The target is a lysozyme inhibitor LprI-like N-terminal domain-containing protein from Fusobacterium.

Target sequence: MKKILFTMMILFGISAFSSNSYETDLVGRMKVLEEKAQTKLDSGVTADMSNATTELSEAWENELNTVYSLLMEKLPKAEKNRLEKEQKVWLKNRNIKAKEAAKEAEGGTMEPLLFGASIKDLNEKRAIELAKRYDEIVNKK

Starting minibinder: DEEERERRRFRRAALRRIIRLLSAALERLSEQAREAAAAGDGPALRLIRRRIRRQEEQKRYFERRLERLPP

All structures and effects on binding described here are computed predictions, not measurements.

The first step, R28Y/R51Y, ranks far lower than the starting design. At the start, R28 on the binder's first helix lies against target D42, and R51 on its second helix against target V45. With both tyrosines the complex cannot be modelled with confidence. Rigid rings may fit poorly where flexible arginines did, but neither substitution can be singled out.

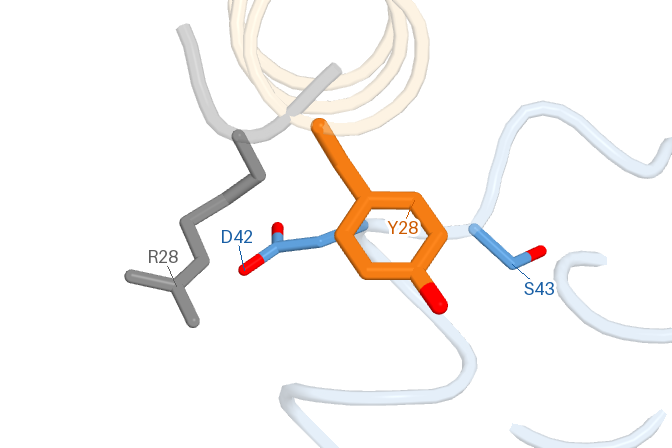
R28Y near target D42 and S43, with the old side chain gray, the new one orange and target residues blue. The close-ups each come from a single predicted structure, whose polar contacts are dashed; the text goes by what most predictions agree on, which may be fewer bonds.

F62W/L69A is predicted to be strongly deleterious. Binder F62, on the second helix, rests on target A105 and M110, while L69, in the terminal loop, only grazes target E104. Again no reliable binding mode emerges. Tryptophan may be too large for that nonpolar patch, though L69A could contribute.

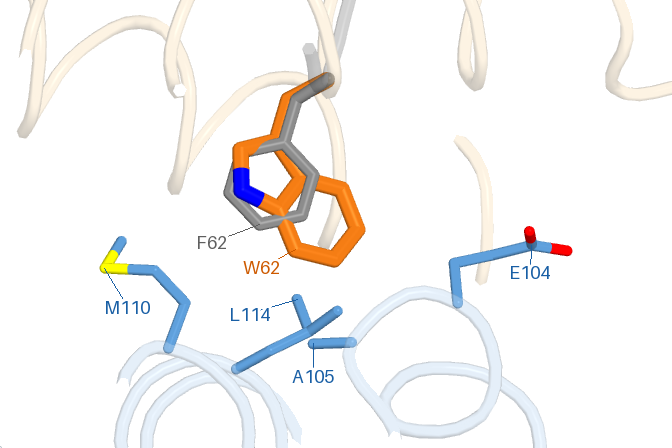
F62W with target E104, A105, M110 and L114.

With I18V/Q58N, predicted affinity rises. Binder I18 touched target M110, L113 and L114, whereas valine keeps only L114. N58 preserves the glutamine's contact with M110 and adds a hydrogen bond to the target backbone at G44. The binder shifts, bringing its A14 onto target A101 and its L15 onto L114, while its R7 loses a salt bridge to target E100. The shorter side chains may together let the helices seat better. This becomes the current lead.

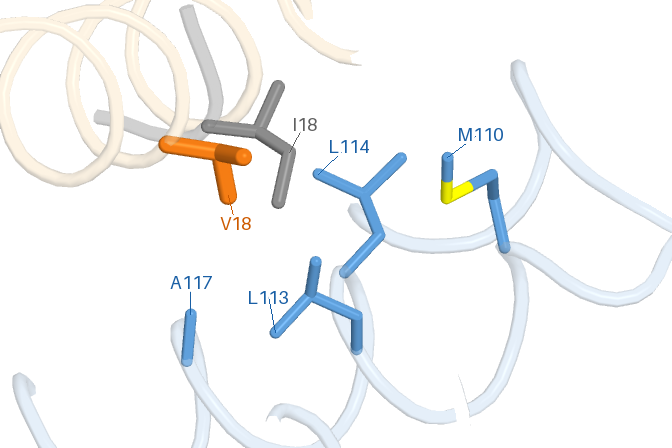
I18V with target M110, L113, L114 and A117.

A14I/A24R/L69I ranks higher than that lead. Binder position 14 trades contact with target A101 for S118, and R24 forms a salt bridge with target D42 where alanine had no stable partner. I69 only brushes target E104, which leucine had come to lie against. The binder moves again, and its R7 regains the bridge to E100. Fuller packing and the new charge pair are both plausible causes. All three substitutions join the earlier two in the current lead.

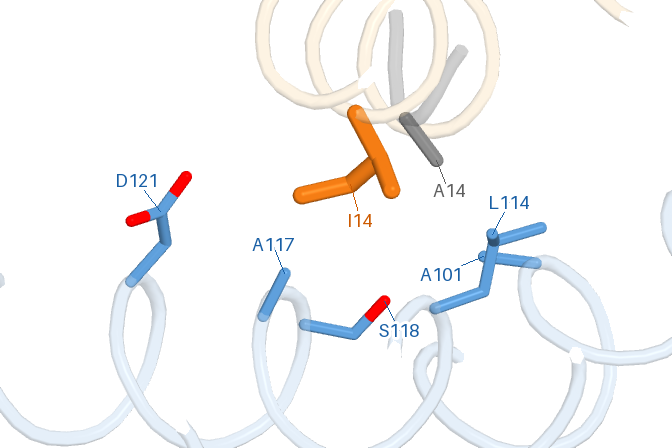
A14I with target A101, L114, A117, S118 and D121.

Predicted affinity falls sharply with E6L/V18P/N58D, and the binder's placement becomes uncertain. Leucine cannot make the salt bridge from binder E6 to target K97. Proline probably disrupts the first helix where V18 meets target L114, and aspartate puts a charge where N58 meets target M110. Any of these could be responsible.

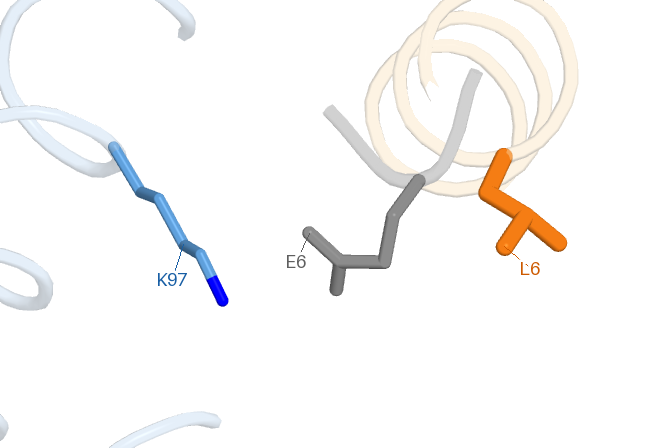
E6L beside target K97, with the variant laid onto the earlier design's pose.

A25V/R49E/Y61F is predicted to be neutral, so the lead stays. Binder V25 keeps the alanine's contact with target D42 and also reaches M49. Binder position 49 has no lasting partner with either charge. On the second helix, Y61 hydrogen-bonds to target E106 and the backbone of E104; phenylalanine gives up those bonds and lies against A105 and E106, which may compensate.

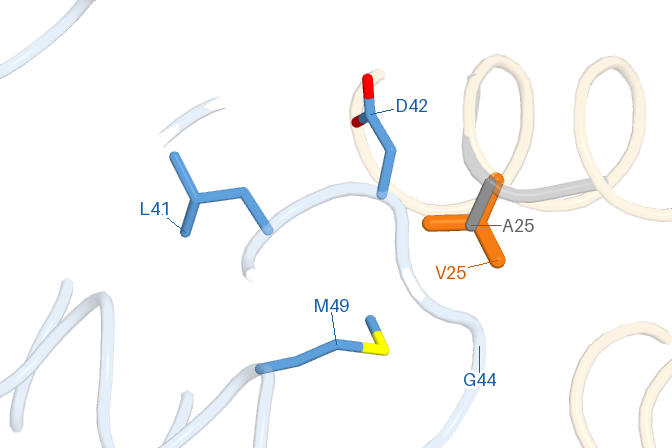
A25V with target L41, D42, G44 and M49.

The next step, R11F/L29F, ranks far below the lead. Binder R11, on the first helix, forms salt bridges with target E100 and E104. Phenylalanine touches A101 and E104 but cannot pair with either charge. Binder F29 extends the leucine's contact with target G44 to S43. Losing the positive charge between two glutamates seems the likelier cost, although it is not tested alone.

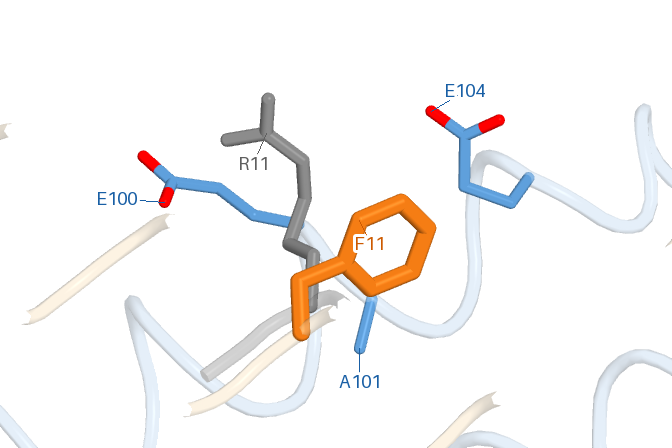
R11F with target E100, A101 and E104.

For I14V/A25H, predicted affinity is much lower. Binder V14 still touches target S118. H25 leaves target D42 for G44, V45 and M49, and hydrogen-bonds to the G44 backbone. Meanwhile binder Q55 loses its own bond to that backbone, and binder R51 loses target V45. The histidine may be displacing the second helix's contacts, though the smaller residue at 14 could also matter.

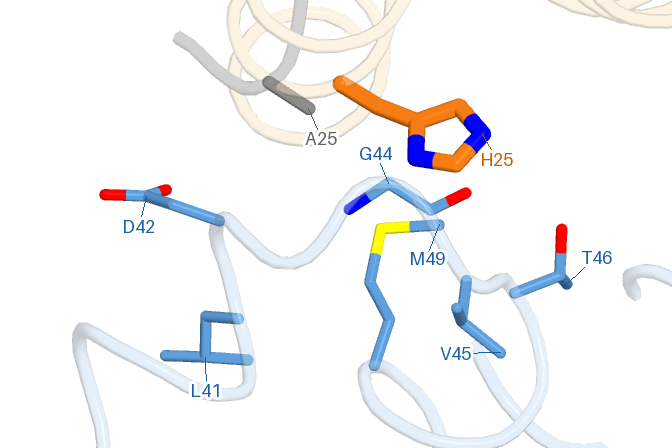
A25H with target L41, D42, G44, V45, T46 and M49.

L29N/N58Y/R65W brings a steep fall in predicted affinity. Binder N29 scarcely reaches target G44, and Y58 stays on target M110 while adding a hydrogen bond to T109. Near the end of the second helix, R65 had salt bridges to target E104 and E106, whereas tryptophan merely leans on E104. Binder Q55 also loses its bond to target T46. The new hydrogen bond apparently cannot offset these losses.

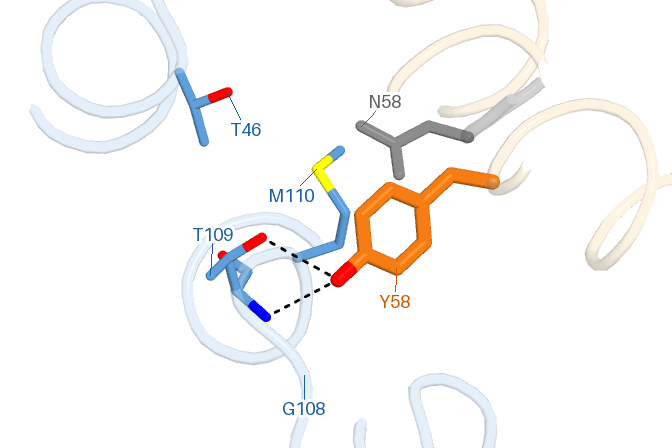
N58Y with target T46, G108, T109 and M110.

I14Y/R24N/Q55S also ranks much lower. Binder Y14 spreads beyond target S118 to A101, A117 and D121, hydrogen-bonding to the last, but binder F10 loses S118. N24 gives up the salt bridge to target D42, and S55 appears too short for the glutamine's hydrogen bonds to target G44 and T46. A broader footprint at one position does not rescue this design.

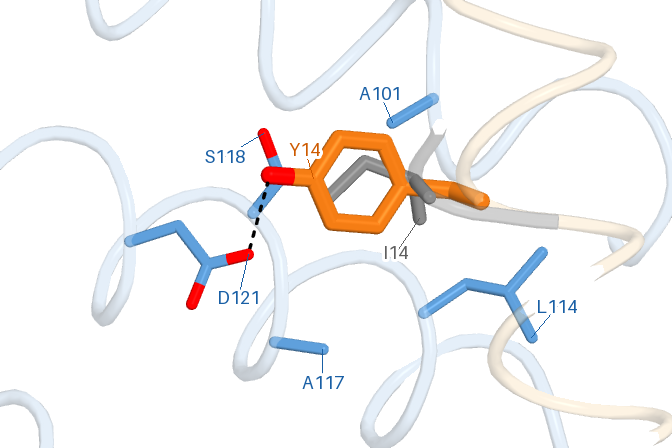
I14Y with target A101, L114, A117, S118 and D121.

F10D/V18I/R51H is predicted to be highly deleterious. Binder F10, on the first helix, nestles among target K97, A101, S118 and L122; aspartate hardly touches K97 and leaves the rest. Binder R7 and R11 both lose their bridges to target E100. I18 adds target L113 to L114, and H51 keeps target V45, so the missing aromatic ring is the natural suspect.

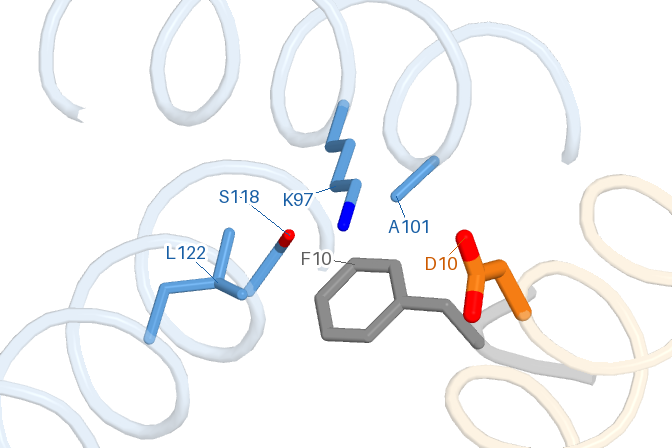
F10D with target K97, A101, S118 and L122.

Predicted affinity is essentially unchanged with A25V/R28A. Binder V25 moves from target D42 to M49. A28 still touches D42 without the arginine's salt bridge, and binder Q32 gains a hydrogen bond to the D42 backbone. The charge at 28 seems dispensable here, perhaps because binder R24 pairs with the same aspartate.

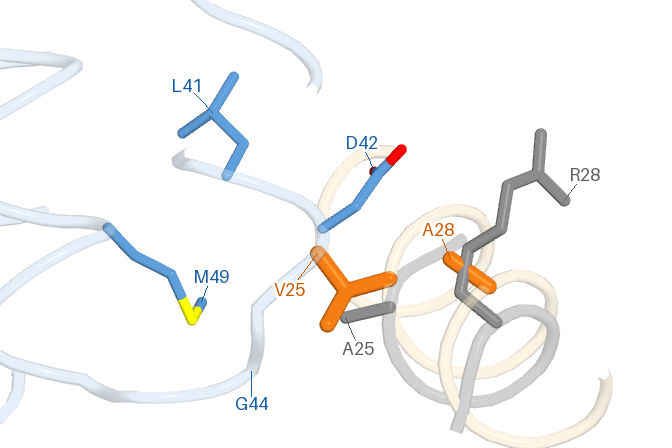
A25V/R28A with target L41, D42, G44 and M49.

V18I/R51H/F62I ranks about level with the lead. As before, binder I18 reaches target L113 and L114, and H51 stays on target V45. In the lead, F62 covers target A105, M110 and L114; isoleucine only skims the last two, at no evident cost. Since V18I/R51H is tolerated here, the case against F10D in the earlier step grows stronger.

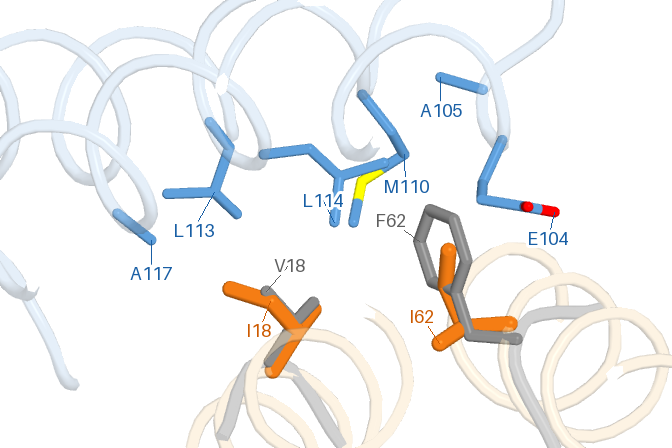
V18I/F62I with target E104, A105, M110, L113, L114 and A117.

L21I/Y61F makes little difference to predicted affinity. On the first helix, I21 keeps target L41 but loses L113, which binder V18 picks up. Binder F61 again exchanges hydrogen bonds for contact with target A105 and E106. Neighbouring nonpolar side chains seem able to share the job of covering the target's leucines.

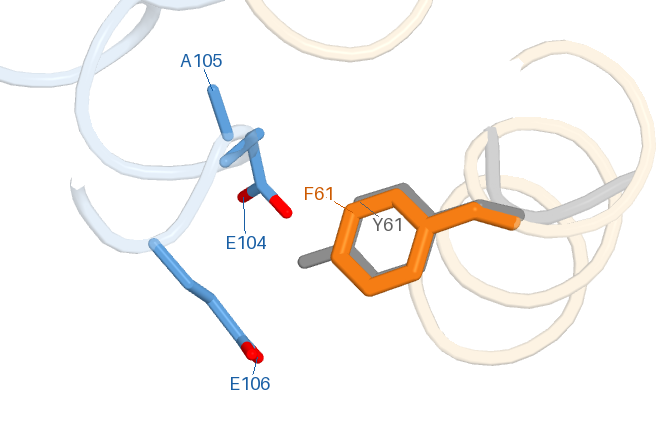
Y61F with target E104, A105 and E106.

R7S/F62L is predicted to be neutral. Binder R7 lay along target K97 and formed a salt bridge with E100, while serine makes a hydrogen bond to E100. Of the phenylalanine's target partners, L62 retains only M110. Binder R11 loses its bridge to E100, and binder Y61 and R65 their bonds to target E106. New contacts from binder I14, L15 and V18 to target A117, L114 and L113, respectively, may make up the difference.

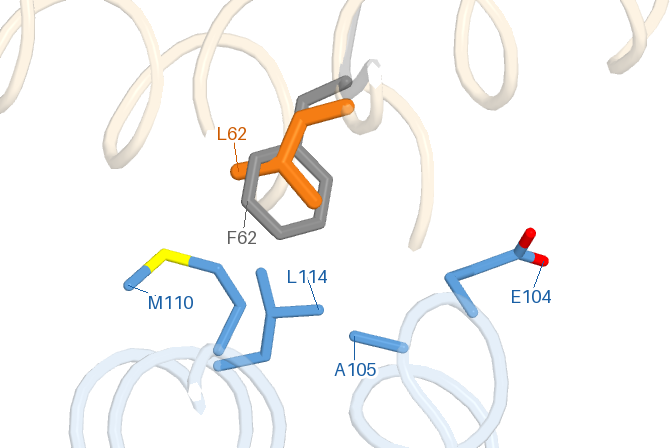
F62L with target E104, A105, M110 and L114.

With L29V/R65K, the ranking hardly moves. Binder V29 only brushes target D42, S43 and G44, so the leucine's firmer contact with G44 looks optional. Binder K65 loses the salt bridge to target E104 but keeps the one to E106. Set against the tryptophan variant, this suggests that a positive charge matters more here than arginine itself.

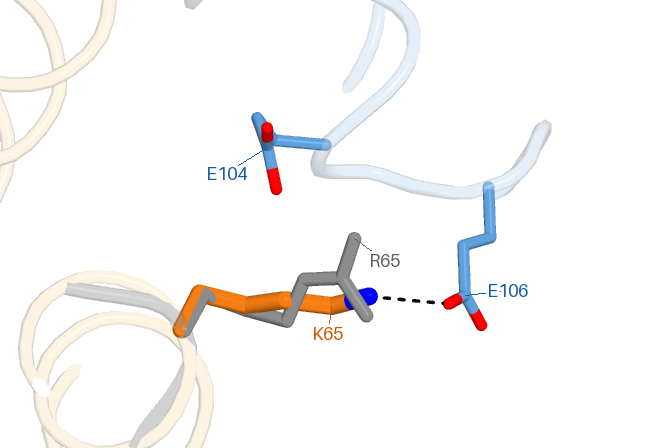
R65K with target E104 and E106.

Predicted affinity drops heavily with E6D/R24T/F62E. Binder D6 maintains the bridge to target K97, while T24 touches target D42 without pairing with its charge. E62 makes little contact with target M110 and L114, and binder R11 loses its bridge to target E104. Isoleucine was tolerated with similarly sparse contact, so any harm at 62 probably comes from placing an acid by a nonpolar patch near E104. R24T may add to it.

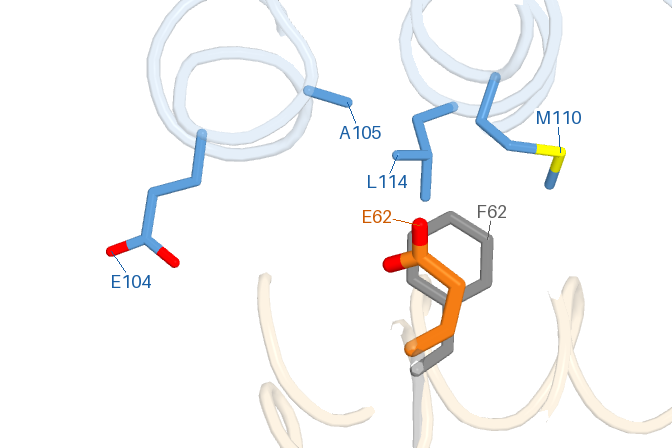
F62E with target E104, A105, M110 and L114.

R7K/N58A/R65L ranks far lower than the lead. Binder K7 finds no stable partner in place of target K97 and E100, and binder R11 loses E100 too. A58 remains against target M110. L65 touches target E104 but forfeits the salt bridges to E104 and E106. This again fits a need for positive charge at 65, although the losses at E100 cloud the attribution.

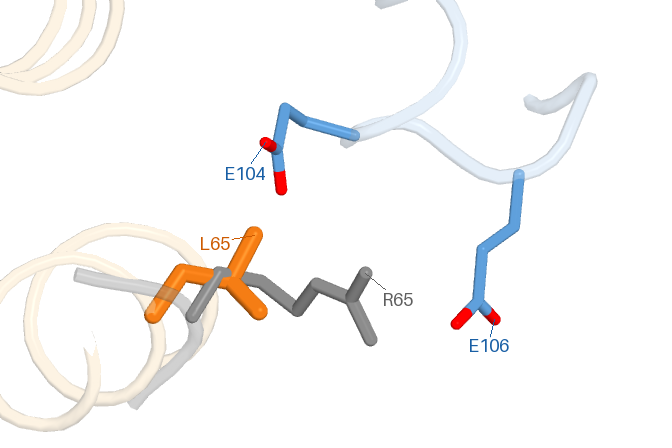
R65L with target E104 and E106.

R54D/Y61F leaves predicted affinity about the same. Binder position 54, on the second helix, has no consistent target contact as either arginine or aspartate. Binder F61 once more lies against target A105 and E106. Every variant carrying Y61F ranks alongside the lead, which suggests that the tyrosine's hydroxyl is expendable.

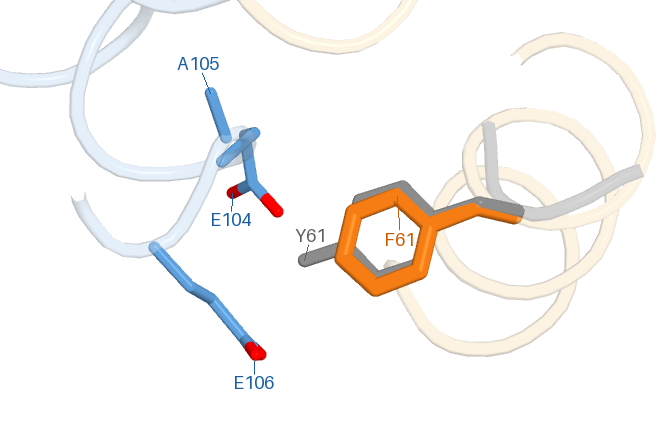
Y61F with target E104, A105 and E106.

The best design overall is therefore the lead carrying A14I/I18V/A24R/Q58N/L69I. It ranks higher than the start, and its interface is predicted with confidence.

Final sequence: DEEERERRRFRRAILRRVIRLLSRALERLSEQAREAAAAGDGPALRLIRRRIRRQEENKRYFERRLERIPP

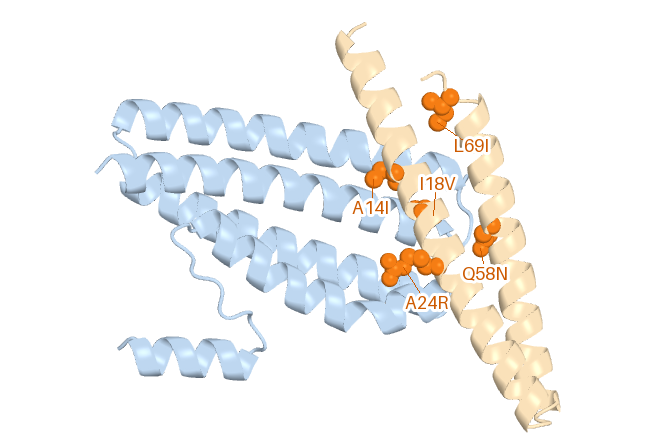
The final complex, with the target pale blue, the binder pale orange and side chains that differ from the start as orange spheres.

The predictions favor a binder with a nonpolar centre and charged partners around it, though the evidence comes from combined substitutions. The first helix should offer an aromatic ring at 10 for the site formed by target K97, A101, S118 and L122, and isoleucine at 14 against S118. Moderate aliphatic side chains at 18, 21 and 22 cover target L41, M110, L113 and L114. On the second helix, phenylalanine, leucine or isoleucine serves at 62, and either tyrosine or phenylalanine at 61.

Around that centre, the favored designs have arginine at 11 for target E100 and E104, arginine at 24 for D42, and arginine or lysine at 65 for E106. They keep binder Q55 for hydrogen bonds to target G44 and T46, asparagine at 58, and a small residue, alanine or valine, at 25. The salt bridge from binder E6 to target K97 persists but is never tested alone, and the one from binder R17 to target D121 is untested. Binder positions 7, 28, 49 and 54 accept at least some change.

The predictions argue against acids at binder positions 10, 58 and 62, proline within the first helix, and loss of the positive charges at 11, 24 and 65. Bulkier rings at 14, 25, 58 and 62 appear only in designs that rank far lower, even when they add contacts.